Interviewer: A glutamate on a helix of the target, ribosomal protein uL11 from Streptococcus pneumoniae, meets the backbone of a nanobody's CDR1 loop.

The target is: MAKKVEKLVKLQIPAGKATPAPPVGPALGQAGINIMGFTKEFNARTADQAGMIIPVVISVYEDKSFTFVTKTPPAAVLLKKAAGVEKGSGTPNKTKVATVTRAQVQEIAETKMPDLNAANVESAMRMIEGTARSMGFTVVD

The starting nanobody is: QLQLVESGGGLVQAGGSMRLSCAASRNVILHTIGWHRQAPGKQRELVAKIFFGVIYYADSVKGRFTISRDNTKNTVYLQMNSLKVEDTAVYYCAARNPFLKEEYWGQGTQVTVSS

Here is the predicted structure of the unmutated complex.
């Protein structure tokens, strides 16, 4: 099967909560694909990730069929969840008192390895720790 | 490899309470942790699961069972109140990383509710 990809559509969608509303509907409508088909399948595939924002890459083929792959959430999102910091909680954390443990960093790194271009877990951990520090988090043992 | 060890099972009279613990061998913040049970001659069924702040309970236990987690101890608890004879089963802890699609199971702990 050698279908030609005509367009890539990149979105971030709450797990299990894709709907035809913006931004999904307009993005996919412009690409001419079946919006309801996408939302149904995306929601089924991401049902077990509730509470997460899921990056998705949708391949639109010349015959207007589509496939998609989901990516792991961004490192910043996973770090906020691990530290217990939620923007939707109404308690934004701008201080350096927010902490994550190295064990949590390791689990995040291991989970993100398929999406990262890192040679090993130690390199992935350094990338995740760098993100944590840029967000003002302290990494503790 | 992630190992899960259940504890807290045993014999209890109907109407009583019991708390099960599931200790993980490593950090599981990104795992969905669930309790399943299998009564003799029955298929295994999901009882409760937790993923961050998202919790599910089977209808048969809703209002009686409470799942919670202590991330500092890598432990998930199942508080079982108002126990009934039909709650008798082997209770299994399961952990699933929903991003990697990896799943791990404990050996199970017997819960027996006598009338």
């Amino acid at each position: 099967m050698a279908k030609k990809v005509e367009k890539l559509v990149k979105l971030q969608i709450p797990a299990g909560k894709a709907t035809p509303a913006p931004p999904v509907g307009p993005a996919l409508g412009q690409a001419g694909i079946n919006i309801m088909g996408f939302t149904k399948e995306f929601n089924a595939r991401t049902a077990d990730q509730a509470g997460m924002i899921i990056p998705v890459v949708i391949s639109v083929y010349e015959d207007k069929s589509f496939t998609f792959v989901t990516k792991t959430p961004p490192a910043a999102v996973l770090l906020k969840k691990a530290a217990g910091v939620e923007k939707g909680s109404g308690t934004p954390n701008k201080t350096k008192v927010a902490t994550v443990t190295r064990a949590q960093v390791q689990e995040i790194a291991e989970t993100k390895m398929p999406d990262l271009n890192a040679a090993n877990v130690e390199s992935a951990m350094r990338m995740i720790e760098g993100t944590a520090r840029s967000m003002g988090f302290t990494v503790v043992d | 490899q992630l190992q899960l060890v259940e504890s807290g099972g045993g014999l209890v009279q109907a109407g009583g309470s019991m708390r099960l613990s599931c200790a993980a061998s490593r950090n599981v913040i990104l795992h969905t942790i669930g309790w399943h049970r299998q009564a003799p001659g029955k298929q295994r069924e999901l009882v409760a699961k937790i993923f961050f702040g998202v919790i599910y309970y089977a209808d048969s236990v809703k209002g009686r069972f409470t799942i919670s987690r202590d991330n500092t101890k890598n432990t998930v608890y199942l508080q079982m109140n108002s126990l009934k004879v039909e709650d008798t089963a082997v209770y299994y802890c399961a952990a699933r990383n929903p991003f990697l699609k990896e799943e791990y199971w404990g050996q199970g702990t017997q819960v027996t509710v006598s009338s």

How do they fit together?

Designer: Every structure and binding outcome here is computed, not measured. With each chain numbered sequentially, that glutamate is E107, and it hydrogen-bonds to the backbone of binder residues 28 to 30. CDR2 lies against the target's D48 to M52 loop, while CDR3 spans from that loop to target T111.

Interviewer: What does the binder candidate I29F, T32N, I55S, written I29->F/T32->N/I55->S, do?

Designer: Predicted binding is about unchanged. F29 reaches beyond target A82 to Q104, E107 and I108, and N32 hydrogen-bonds to target D48's backbone, but binder N27 and L30 lose packing. Position 55 makes no steady contact either way.

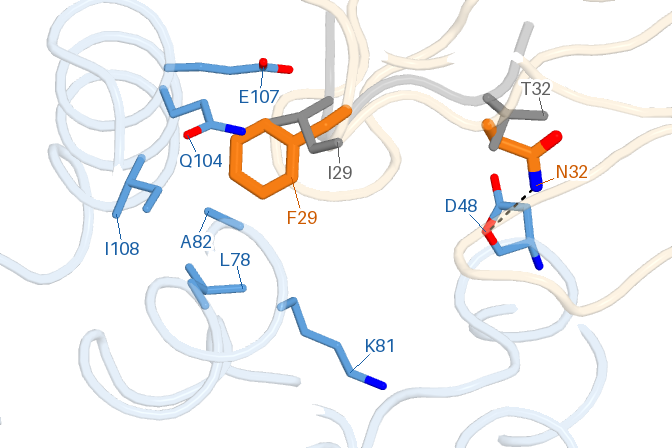
I29->F/T32->N is shown with old side chains gray, new ones orange, and target residues, including D48, A82 and E107, blue. The close-ups each come from a single predicted structure, whose polar contacts are dashed; the discussion ignores those that don't recur across predictions.

Interviewer: And V54->D/I55->T, in CDR2?

Designer: It is a comparable predicted binder. Valine rests against target A50, whereas aspartate only grazes it, suggesting that this contact matters little.

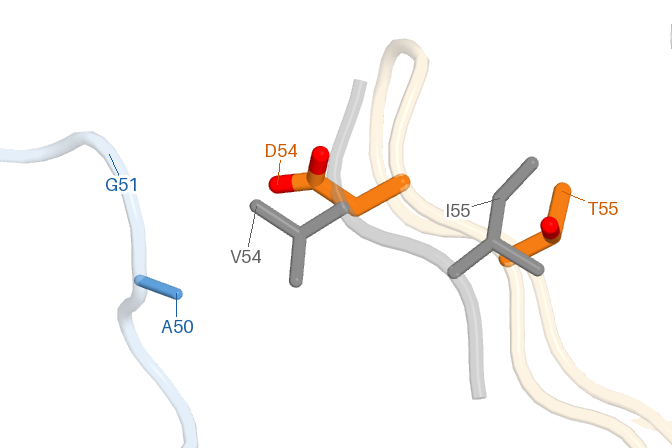
V54->D/I55->T is shown with target A50 and G51.

Interviewer: What about T32->N/G53->D?

Designer: Predicted binding holds level, so the starting design remains the incumbent. N32 bonds to target D48's backbone and D53 gains a salt bridge with target K81, while binder P98 loses its backbone bond to target Q49.

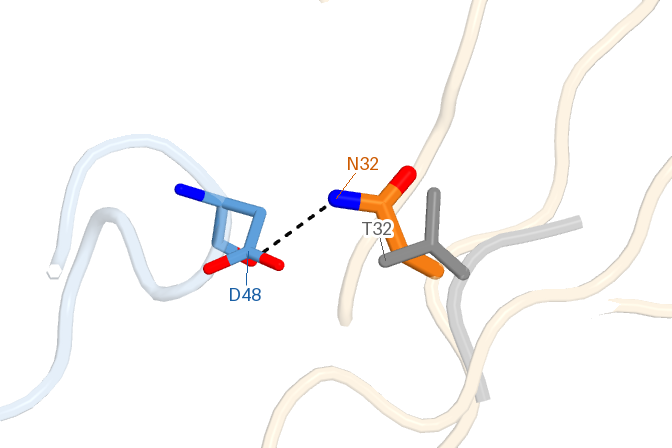
T32->N is shown with target D48.

Interviewer: How does H31->Y/F51->G/V54->N fare?

Designer: It is predicted to boost binding slightly and becomes the incumbent. Y31 keeps histidine's packing against target E107 without the hydrogen bond. Removing the binder's F51 ring gives up target Q49 and M52, and N54 only brushes target A50. These are mostly losses, so the contacts don't explain the gain.

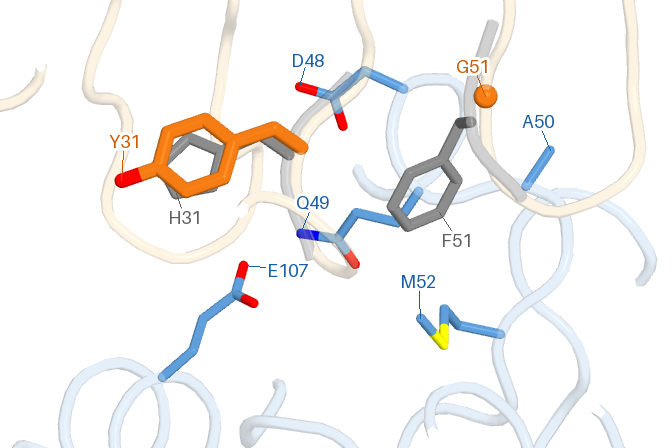
H31->Y/F51->G is shown with target Q49, M52 and E107.

Interviewer: What does I29->F/T32->N do on that background?

Designer: It makes little difference to predicted binding. The ring adds packing against target E107 and I108, and asparagine again finds target D48's backbone, but binder K101 loses its salt bridge to D48.

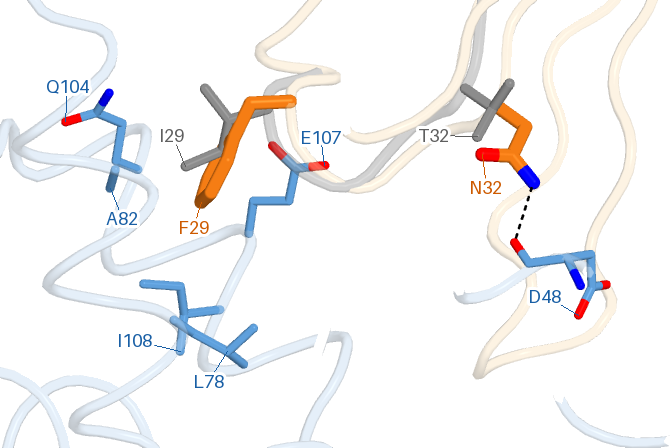
I29->F/T32->N is shown with target D48, E107 and I108.

Interviewer: And I29->F alone?

Designer: That candidate is a poorer predicted binder. The ring makes the same added contacts, and binder K101 again loses target D48. Since only N32 separates it from the previous candidate, asparagine's bond to D48 may have compensated there.

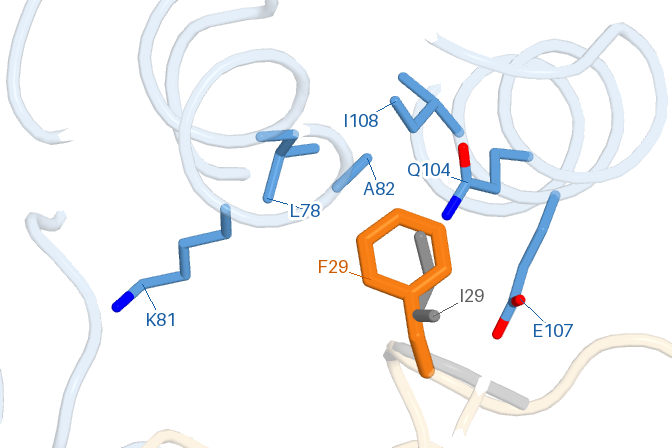
I29->F is shown with target A82, Q104, E107 and I108.

Interviewer: What about I29->F/G53->D?

Designer: The pair is predicted to boost binding slightly, and both substitutions carry forward. F29 packs as before, D53 touches target G51 where glycine had no steady contact, and binder F52 regains target K81. Comparison with I29->F alone credits the aspartate in this background, although it brought no gain alongside N32 earlier.

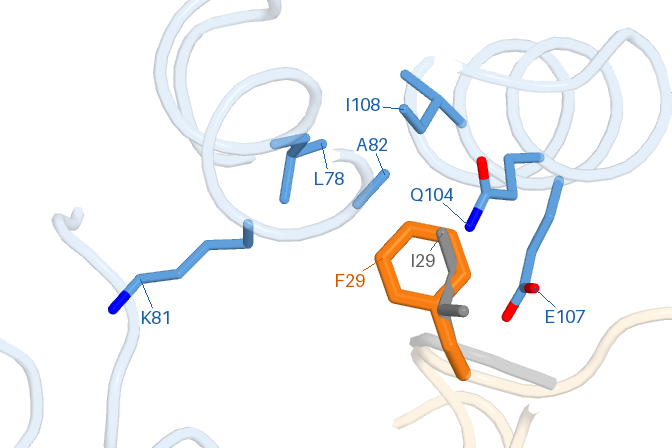
I29->F is shown with target K81, A82, E107 and I108.

Interviewer: What happens with V28->Y?

Designer: Predicted binding stays much the same. Either residue bonds to target E107 through its backbone, which probably makes the side chain secondary.

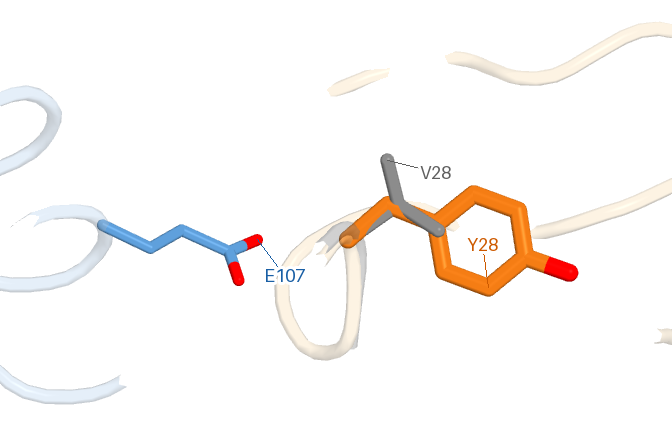
V28->Y is shown with target E107.

Interviewer: And T32->N/Y56->E?

Designer: It is neither a better nor a poorer predicted binder. N32 bonds to target D48's backbone, and position 56 has no steady contact before or after. Binder D53 gains a salt bridge with target K81, but binder F52 loses K81 and F99 loses target I54.

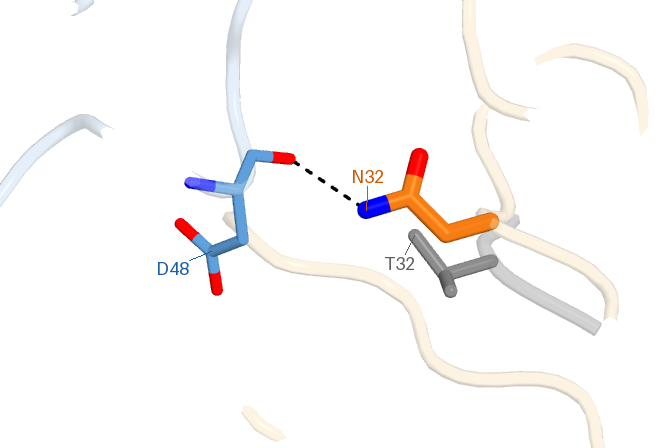
T32->N is shown with target D48.

Interviewer: How about P98->K, in CDR3?

Designer: It is predicted to diminish binding greatly. Proline sits lightly against target D48 and Q49, while lysine bonds to the backbone of target R45. Over in CDR1, R26 loses its salt bridge with target E110, and N27 and Y31 lose packing. Proline's rigidity may hold CDR3 in a shape that seats the whole nanobody.

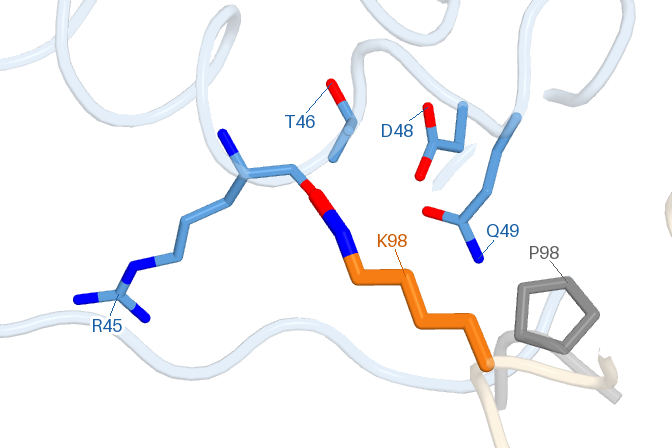
P98->K is shown with target R45, D48 and Q49.

Interviewer: What does F29->V do?

Designer: Predicted binding barely moves, so F29 stays. Valine contacts target K81 and A82 and keeps the backbone bond to E107, while giving up packing against Q104, E107 and I108. The ring's extra reach seems dispensable.

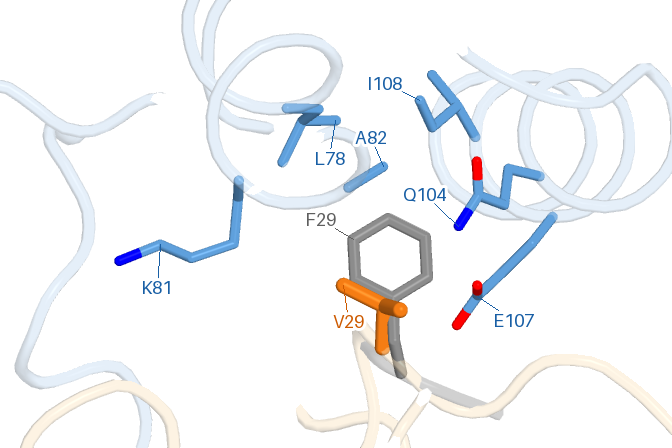
F29->V is shown with target K81, A82, E107 and I108.

Interviewer: And T32->N/I33->M/N97->H?

Designer: This is a slightly better predicted binder and the new incumbent. H97 keeps asparagine's hydrogen bond to target T111, packs against it and also bonds to target E107. N32 bonds to target D48's backbone, while position 33 still has no steady contact. Binder residues 28 to 30 lose their backbone bonds to E107, but binder R26 and K101 gain salt bridges to E107 and D48, respectively. No single substitution can take the credit.

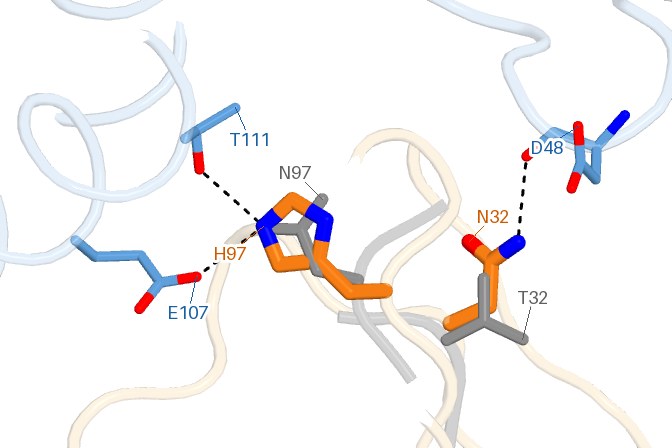
T32->N/N97->H is shown with target D48, E107 and T111.

Interviewer: What about F29->I/N32->T/R96->Y?

Designer: Predicted binding is about equal, and the incumbent stands. The reversions leave only glancing contacts at binder positions 29 and 32. Y96 replaces arginine's salt bridge to target D48 with a hydrogen bond and packing. The contacts don't show why those losses cost so little.

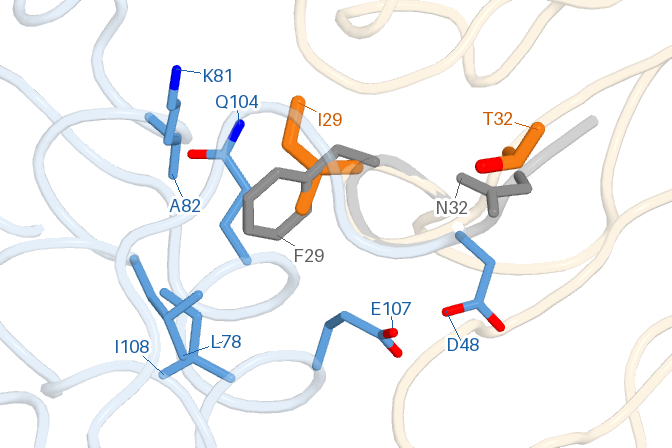
F29->I/N32->T is shown with target D48, A82 and E107.

Interviewer: And Y31->R?

Designer: Arginine is predicted to boost binding slightly, and it is kept. Tyrosine only lay against target E107, whereas R31 forms a salt bridge with it. Matching the glutamate's charge plausibly outweighs the loss of binder H97's bond to the same residue.

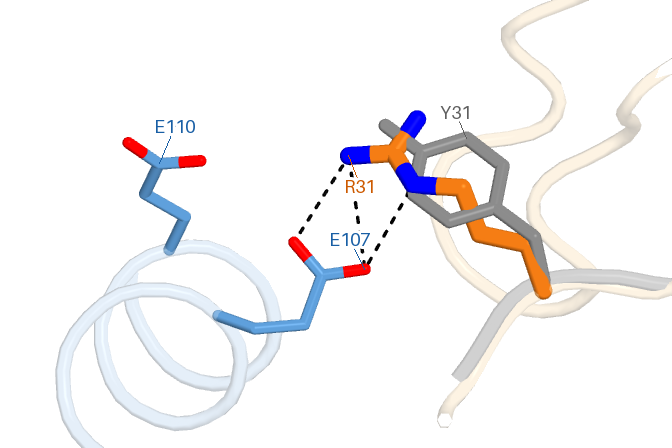
Y31->R is shown with target E107 and E110.

Interviewer: Which design comes out best overall?

Designer: That one, carrying I29->F/H31->R/T32->N/I33->M/F51->G/G53->D/V54->N/N97->H. Its slight gains add up to a far better predicted binder than the start, with a confidently modelled interface.

Its sequence is: QLQLVESGGGLVQAGGSMRLSCAASRNVFLRNMGWHRQAPGKQRELVAKIGFDNIYYADSVKGRFTISRDNTKNTVYLQMNSLKVEDTAVYYCAARHPFLKEEYWGQGTQVTVSS

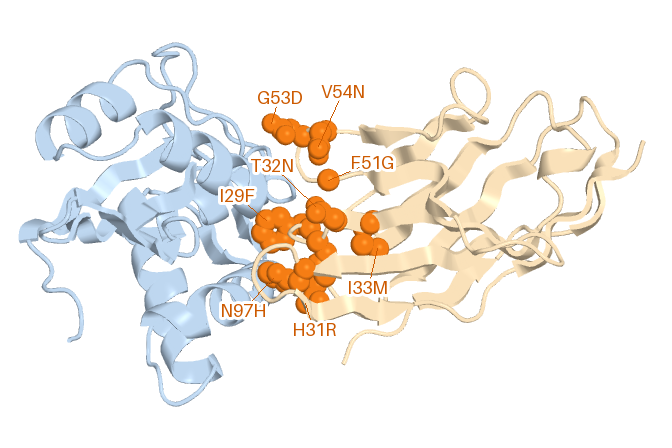
The final complex is shown with the target pale blue, the binder pale orange, and side chains that differ from the start as orange spheres.

Interviewer: So what does this target want from a binder?

Designer: The predictions favor positive side chains at two acidic sites: binder R26 and R31 at target E107, with R26 also reaching E110, and binder R96 and K101 at target D48. Hydrogen bonds supplement them, from binder N32 to D48's backbone and from binder H97 to target T111.

Between those sites, the models favor hydrophobic packing. Binder L30 meets target L78 and I108, binder F52 meets target M52 and K81, and binder F99 and L100 cover target M52, P73, T111 and P114. Those binder residues are never varied, so their importance is inferred from contacts. Binder position 29 accepts phenylalanine or valine when aspartate occupies 53.

The predictions argue against enlarging position 29 on its own just to add contacts and, most strongly, against trading the binder's P98 for lysine.